# Reading a minibinder's interface with a UPF0158 protein

The starting design is a helical minibinder of 87 residues that lies against a UPF0158 family protein from Proteinivorax, touching it with its second, third and fourth helices.

The target sequence, possibly one domain of the protein: MSVVASLDEIVEAMELQSDDDSPYLSLKTGEVVVLSAEDIRHAENEEGIATLPDWQKDSVEIAQEVIKDEEENYIPLPSEFVIHEYSIMEAFCYNQEVNIRNQLLNSIQGRGAFRRFKDDIIRFGIADKWYKYKEEALKDIAIQWCKSHNIKYN

The starting binder: MDFEELIKIALKIYKELNKEKKYKYLKKYKNNKVLQRLVKILYRIKNSGDDDGFLDLRFYLKTQLKKMSEKFKPEDIDEKIEEMKKE

Binder helix 2 rests on the target's Trp55. Helix 3 offers lysines and arginines to the target's Glu9, Glu12 and Glu15, while helix 4 runs past its Lys118, Ile122, Asp128 and Tyr131.

All structures and binding changes here are computed predictions, not observations. Each variant is built on, and compared with, the best design so far, called the reference. Changes are always to the binder.

## Helix 3 and its neighbour

Does changing lysine 33 to tyrosine weaken or strengthen the association with the target? The prediction is that it weakens it greatly. Lys33 forms a salt bridge with the target's Glu9, and the variant has no reliable modelled placement. Losing that charge pair may be responsible, as may the added ring.

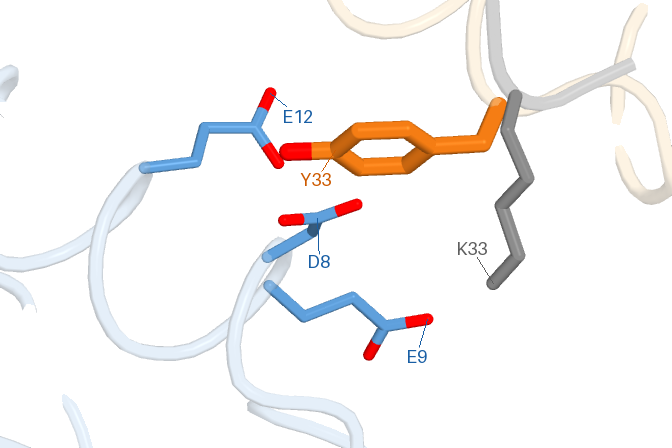
Lysine 33 to tyrosine, overlaid on the earlier pose near the target's Asp8, Glu9 and Glu12, with the old side chain gray, the new one orange and target residues blue. Throughout, dashed lines are the polar contacts of just the one model drawn; the description keeps to bonds found in a majority of the models.

If the reference acquires isoleucine 41 to glutamine, which way does binding move? Upward, as predicted. Either side chain only grazes the target's Leu16, so local contacts do not explain the gain. Farther away, binder Lys19 picks up the target's Ser36 and Asp39, suggesting an indirect effect. This variant becomes the reference.

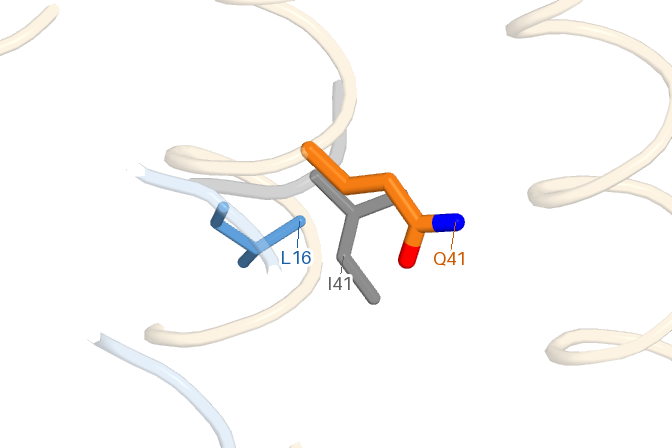
Isoleucine 41 to glutamine, beside the target's Leu16.

With lysine 27 to tyrosine, does the binder become less sticky? No, it is modelled as about equally sticky. The lysine just reaches the target's Asp58, whereas the ring lies against its Asp54 and Trp55. Meanwhile, binder Lys19 trades the target's Ser36, Glu38 and Asp39 for Asp20, so gains and losses may cancel. The reference stays.

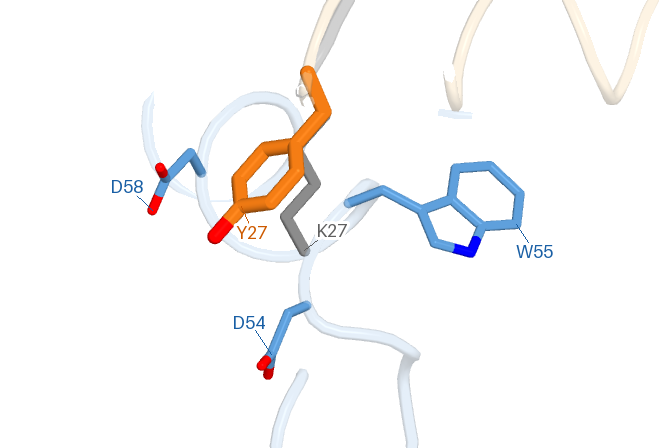
Lysine 27 to tyrosine near the target's Asp54, Trp55 and Asp58, with the old binder overlaid on the new pose.

## Helix 4 and the target's Arg115 to Tyr131

Do tyrosine 23 to proline, arginine 44 to lysine and aspartate 52 to asparagine together improve binding? No, a regression is predicted, and they are dropped. The pose shifts: position 23 loses its hydrogen bond to the target's Asp58, position 44 lets go of Glu15 and Leu16, and position 52 loses its salt bridge to Arg115. Proline tends to disrupt helices, making it a plausible but unproven culprit.

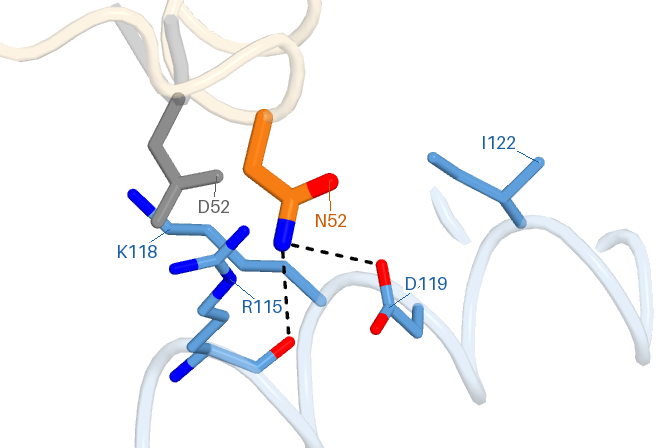
Aspartate 52 to asparagine, with the target's Arg115, Lys118, Asp119 and Ile122.

With aspartate 52 to asparagine alone, is binding tightened or loosened? Seemingly neither, in the prediction. The salt bridge to the target's Arg115 gives way to glancing contact with Phe114, Arg115 and Lys118. That charge pair appears dispensable, which points to the previous variant's other changes, or their combination. The reference is unchanged.

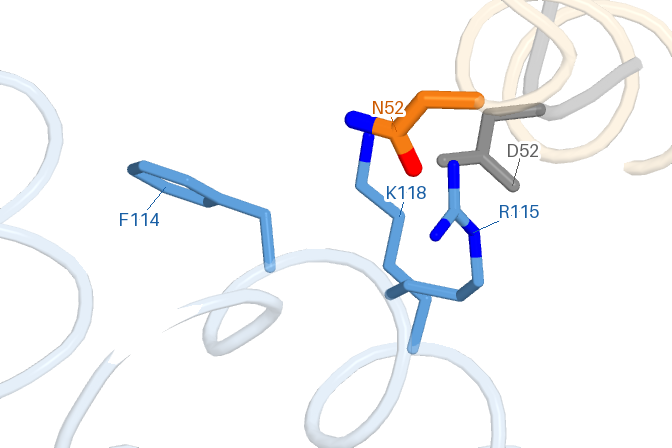
Aspartate 52 to asparagine, near the target's Phe114, Arg115 and Lys118.

What is the expected outcome of arginine 44 to lysine, leucine 55 to tyrosine and glutamate 70 to glycine? Improved binding, and the set is carried forward. The leucine rests on the target's Lys118, but the tyrosine spans Arg115, Lys118, Asp119 and Ile122 and hydrogen-bonds to Asp119. Binder Lys44 keeps the arginine's bond to the target's Glu15 backbone, and position 70 stays clear of the interface. The ring and its hydroxyl are the likeliest contributors, though they are not tested alone.

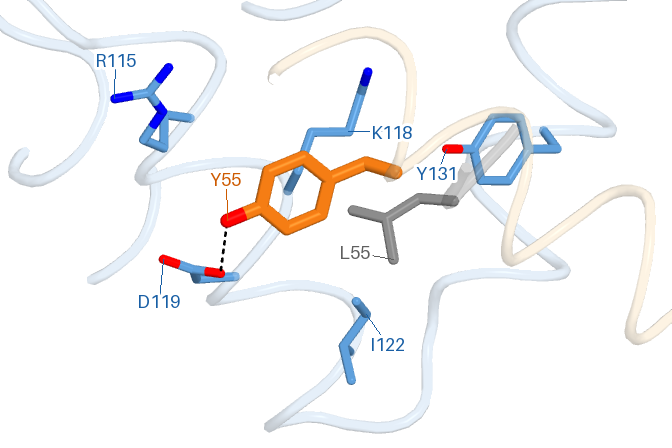
Leucine 55 to tyrosine, among the target's Arg115, Lys118, Asp119, Ile122 and Tyr131.

Do phenylalanine 3 to isoleucine and phenylalanine 59 to tyrosine weaken or strengthen the association? They strengthen it in the model, giving a new reference. Binder Tyr59 keeps the old ring's contact with the target's Asp128 and Tyr131 and adds a hydrogen bond to Asp128. A polar ring plausibly suits that acidic neighbour, although position 3, away from the target, could act through the fold.

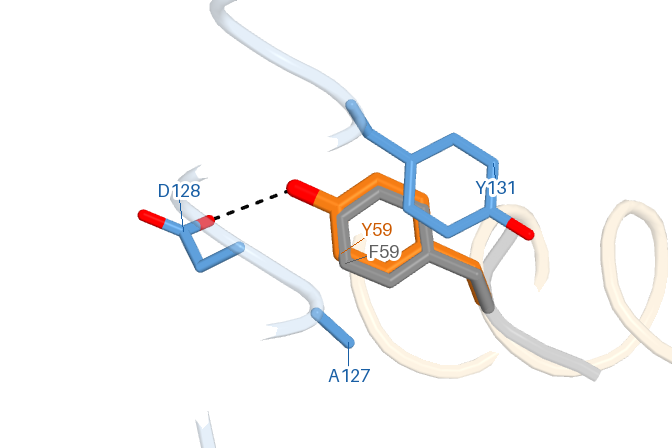
Phenylalanine 59 to tyrosine, beside the target's Ala127, Asp128 and Tyr131.

## Helix 2 and the target's Trp55

Suppose the reference acquires glutamate 16 to threonine, lysine 19 to arginine, lysine 22 to tyrosine and asparagine 47 to lysine: where does binding go? It is predicted to stay flat, so none is kept. Binder Arg19 retains the salt bridges to the target's Glu38 and Asp39 but loses the bond to Ser36. Binder Tyr22 gives up the target's Asp21, while binder Lys47 pairs with Asp20 and Asp21, perhaps compensating. Position 16 makes no lasting contact.

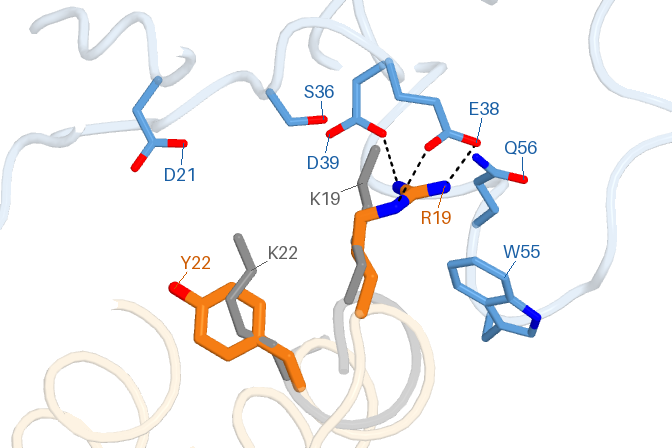
Lysine 19 to arginine and lysine 22 to tyrosine, with the target's Asp21, Ser36, Glu38, Asp39, Trp55 and Gln56.

With glutamate 20 to tryptophan, tyrosine 23 to methionine and tyrosine 43 to arginine, does the binder become less sticky? Yes, that is the prediction, and the reference stands. Positions 20 and 23 still touch the target's Trp55, but methionine loses the tyrosine's hydrogen bond to Asp39 and its contact with Ser59. Binder Arg43 swaps a hydrogen bond to the target's Asp20 for a salt bridge to Asp21. Covering the target's tryptophan appears insufficient by itself.

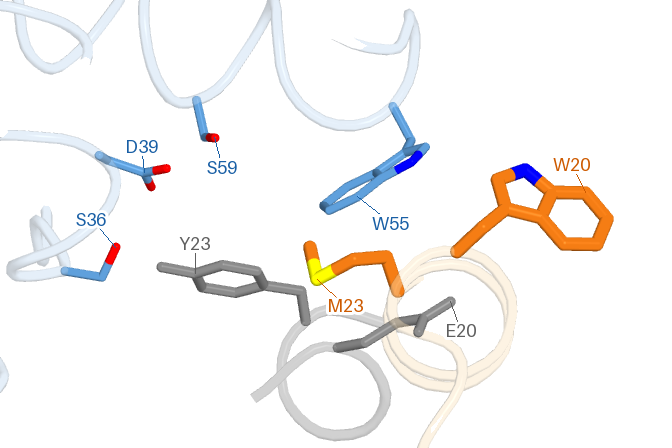
Tyrosine 23 to methionine and glutamate 20 to tryptophan, near the target's Ser36, Asp39, Trp55 and Ser59.

Are lysine 19 to histidine, glutamate 20 to phenylalanine, lysine 24 to isoleucine and tyrosine 59 to methionine an improvement? No, they bring a large predicted regression and are discarded. No dependable pose emerges. In the reference, these positions engage the target's Ser36, Glu38, Asp39, Trp55, Asp128 and Tyr131. Histidine is shorter than lysine and mostly neutral, so it may serve the acidic pair poorly, but blame cannot be assigned.

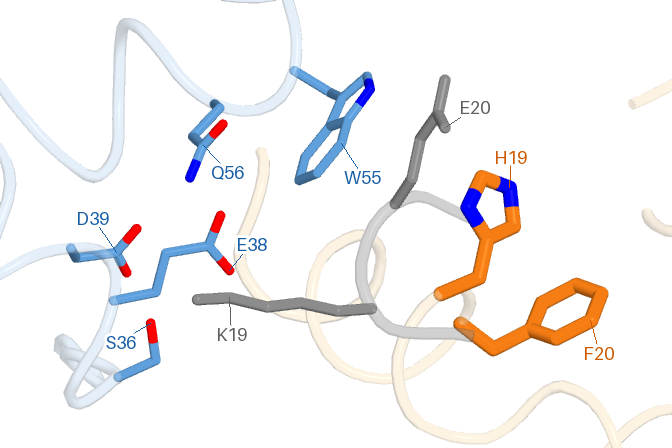
Lysine 19 to histidine and glutamate 20 to phenylalanine, with the target's Ser36, Glu38, Asp39, Trp55 and Gln56.

With tyrosine 23 to glutamine, lysine 40 to isoleucine and arginine 58 to aspartate, is binding tightened or loosened? Loosened, by the look of the prediction, so the reference holds. Glutamine only brushes the target's Trp55 and lacks the bond to Asp39. Isoleucine keeps contact with the target's Leu16 but cannot pair with Glu12, and position 58 loses its light touch on Ile122. Removing positive charge may also hurt against so acidic a target.

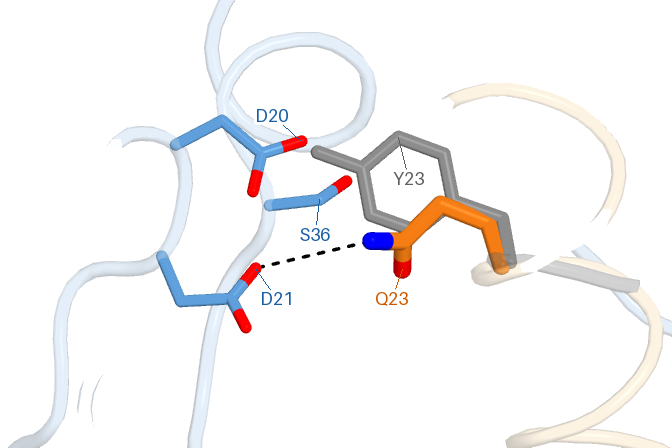
Tyrosine 23 to glutamine near the target's Asp20, Asp21 and Ser36, with the old binder overlaid on the new pose.

What is the expected outcome of lysine 27 to arginine? Greatly diminished binding, and the change is dropped. The lysine skims the target's Asp58, and the arginine skims Trp55, Asp58, Ser59 and Ile62. Binder Lys19 loses its salt bridge to the target's Glu38, and binder Tyr23 loses Asp39 and Ser59. Arginine may unsettle the helix's seating, but bulk alone is no explanation, since tyrosine is tolerated here in an earlier reference.

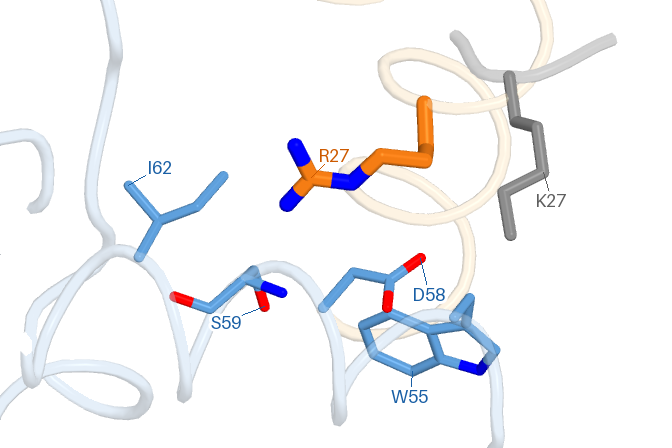
Lysine 27 to arginine, near the target's Trp55, Asp58, Ser59 and Ile62.

## Helix 4 and the target's Asp119, Ile122 and Asp128

Do lysine 22 to tyrosine, serine 48 to threonine, aspartate 52 to asparagine and tyrosine 59 to histidine weaken or strengthen the association? They are computed to strengthen it, and this becomes the reference. Binder Thr48 grazes the target's Ser18, and binder Arg58 settles onto Ile122. Histidine keeps contact with the target's Asp128 and Tyr131 without the tyrosine's hydrogen bond, while positions 22 and 52 lose salt bridges to Asp21 and Arg115. These contacts do not readily explain the gain.

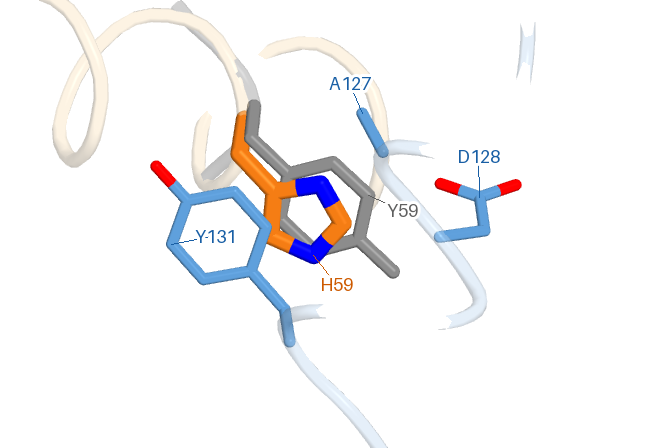
Tyrosine 59 to histidine, beside the target's Ala127, Asp128 and Tyr131.

If the reference takes on asparagine 47 to glutamine and tyrosine 55 to tryptophan, which way does binding move? Downward, the model says, and neither is kept. Position 47 remains in faint contact with the target's Asp20. Tryptophan still lies on the target's Lys118 and Ile122 but loses Arg115 and the hydrogen bond to Asp119, suggesting that a larger ring cannot replace the hydroxyl.

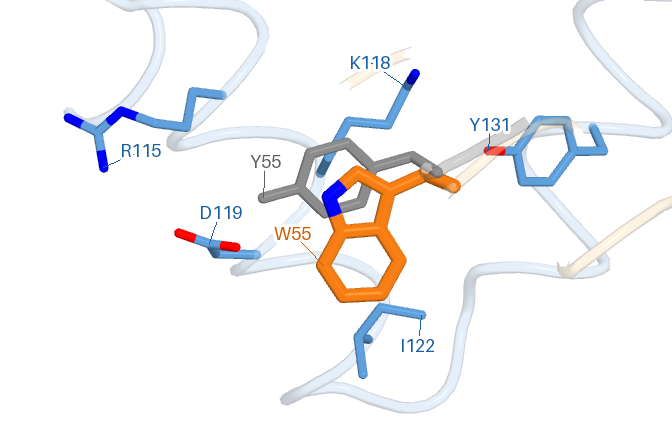
Tyrosine 55 to tryptophan, among the target's Arg115, Lys118, Asp119, Ile122 and Tyr131.

With asparagine 52 to tryptophan and aspartate 56 to phenylalanine, does the binder become less sticky? Yes, far less in the prediction, so both are dropped. Binder Trp52 moves from the edge of the target's Phe114 and Arg115 onto Lys118, Asp119 and Ile122, and binder Tyr55 loses its bond to Asp119, as though crowded out. Phenylalanine touches the target's Glu15, Leu16 and Tyr131 but forfeits the aspartate's salt bridge to Lys118 and hydrogen bond to Tyr131.

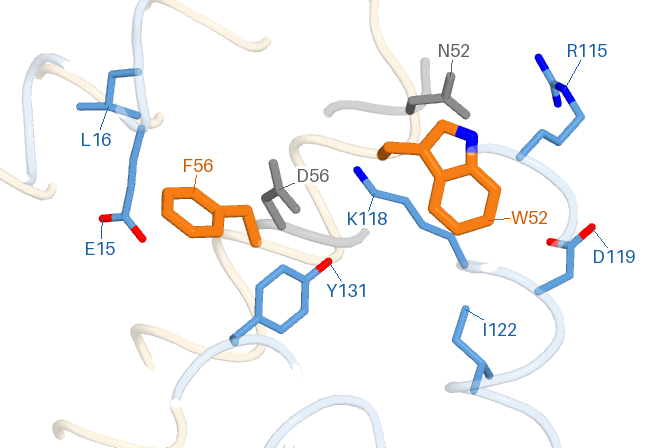
Aspartate 56 to phenylalanine and asparagine 52 to tryptophan, with the target's Glu15, Leu16, Arg115, Lys118, Asp119, Ile122 and Tyr131.

Do lysine 27 to leucine, tyrosine 55 to phenylalanine and histidine 59 to phenylalanine improve binding? No, the computed result is a regression, leaving the reference in place. Leucine loses the salt bridge that the lysine now makes with the target's Asp58. Binder Phe55 loses the target's Arg115 and Asp119, again hinting at the hydroxyl's value, while position 59 keeps the same partners.

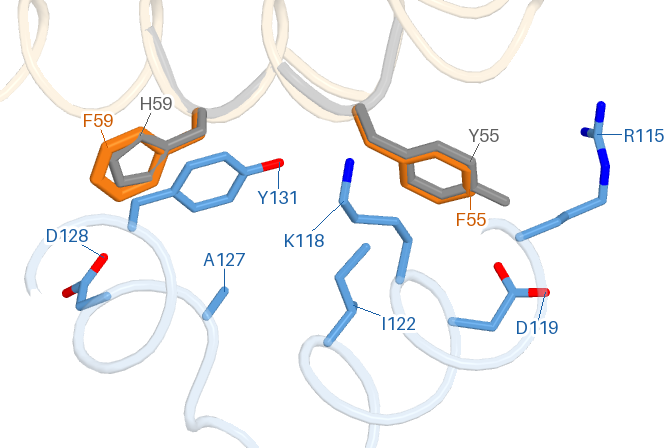
Tyrosine 55 and histidine 59 each to phenylalanine, with the target's Arg115, Lys118, Asp119, Ile122, Ala127, Asp128 and Tyr131.

## Charged side chains across the interface

With glutamate 20 to alanine, arginine 37 to lysine, lysine 44 to leucine and asparagine 52 to glutamine, is binding tightened or loosened? Loosened, as modelled, and the set is dropped. Binder Lys37 pairs with the target's Glu15 but, unlike the arginine, not with Glu12 too. Leucine keeps the target's Leu16 but loses the bond to the Glu15 backbone. Binder Ala20 still meets the target's Trp55, and binder Gln52 leans on Arg115. The lost polar links are the likelier cause.

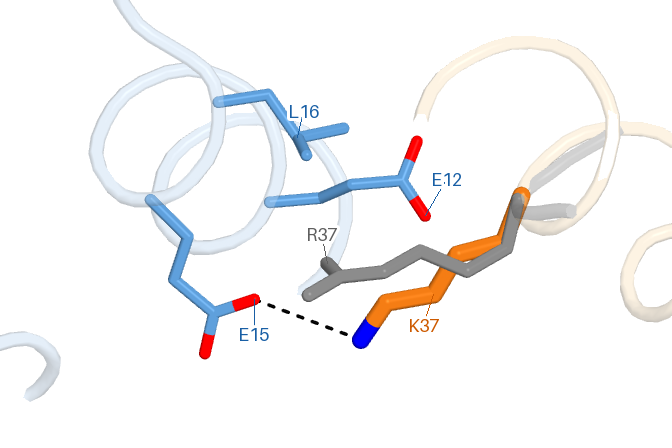
Arginine 37 to lysine, facing the target's Glu12, Glu15 and Leu16.

What is the expected outcome of lysine 19 to arginine, glutamate 20 to alanine and aspartate 56 to glutamate? Diminished binding, so the reference remains. Arginine trades the target's Asp39 for Asp20, and alanine stays on Trp55. Glutamate preserves the aspartate's links to the target's Lys118 and Tyr131, but binder Tyr55 loses its backbone bond to Tyr131. Side-chain length may matter even when charge is conserved.

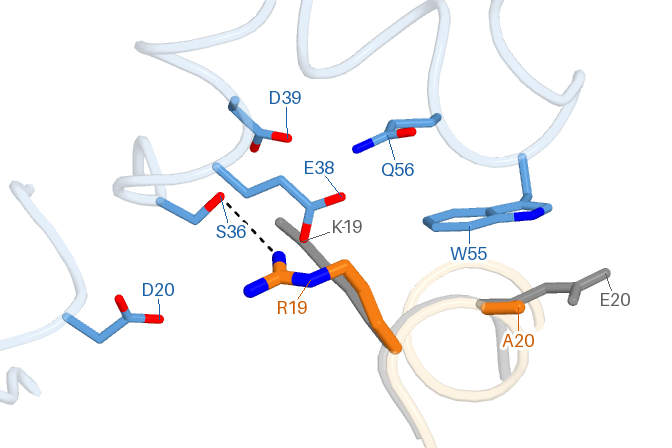
Lysine 19 to arginine and glutamate 20 to alanine, with the target's Asp20, Ser36, Glu38, Asp39, Trp55 and Gln56.

## What this target wants

The best design is the reference that introduces His59, along with the changes inherited from earlier references. Its interface is confidently modelled, and its predicted binding is far better than the start's.

Its sequence: MDIEELIKIALKIYKELNKEKYYKYLKKYKNNKVLQRLVKQLYKIKNTGDDNGFYDLRHYLKTQLKKMSGKFKPEDIDEKIEEMKKE

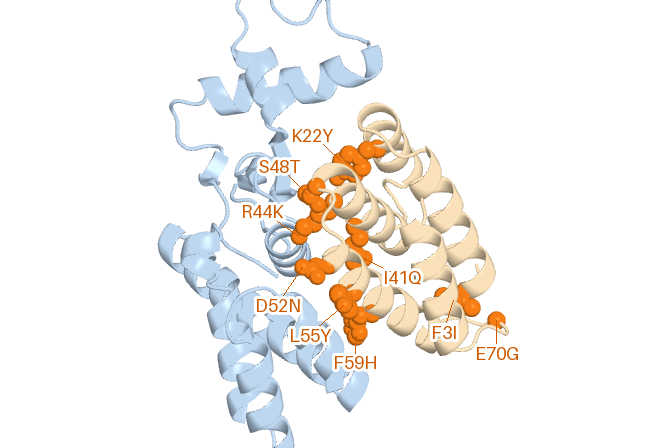
The whole final complex, with the target pale blue, the binder pale orange and side chains that differ from the start as orange spheres.

On helix 2, the predictions favor a positive side chain at 19 for the target's Glu38 and Asp39, with lysine the safer choice. They also favor tyrosine at 23, which covers the target's Trp55 while bonding to Asp39, and lysine at 27, facing Asp58.

On helix 3, they favor long, positive side chains: binder Arg37, Lys40 and Lys44 pair charge or hydrogen bonds with packing along the target's Glu12, Glu15 and Leu16. Lysine at 33 and glutamine at 41 are each supported by a single-change variant.

On helix 4, they favor tyrosine at 55 for the target's Asp119 and Ile122, aspartate at 56 for its Lys118 and Tyr131, and a polar ring at 59 against its Asp128 and Tyr131. Binder Arg58 on the target's Ile122 and binder Lys66 paired with its Asp128 complete this side.

The clearest changes to avoid are tyrosine at 33 and arginine at 27. With less certainty, because the changes come in groups, the predictions disfavor replacing Tyr23 or Tyr55, putting bulky rings at 52 and 56, and exchanging polar links for purely hydrophobic contact.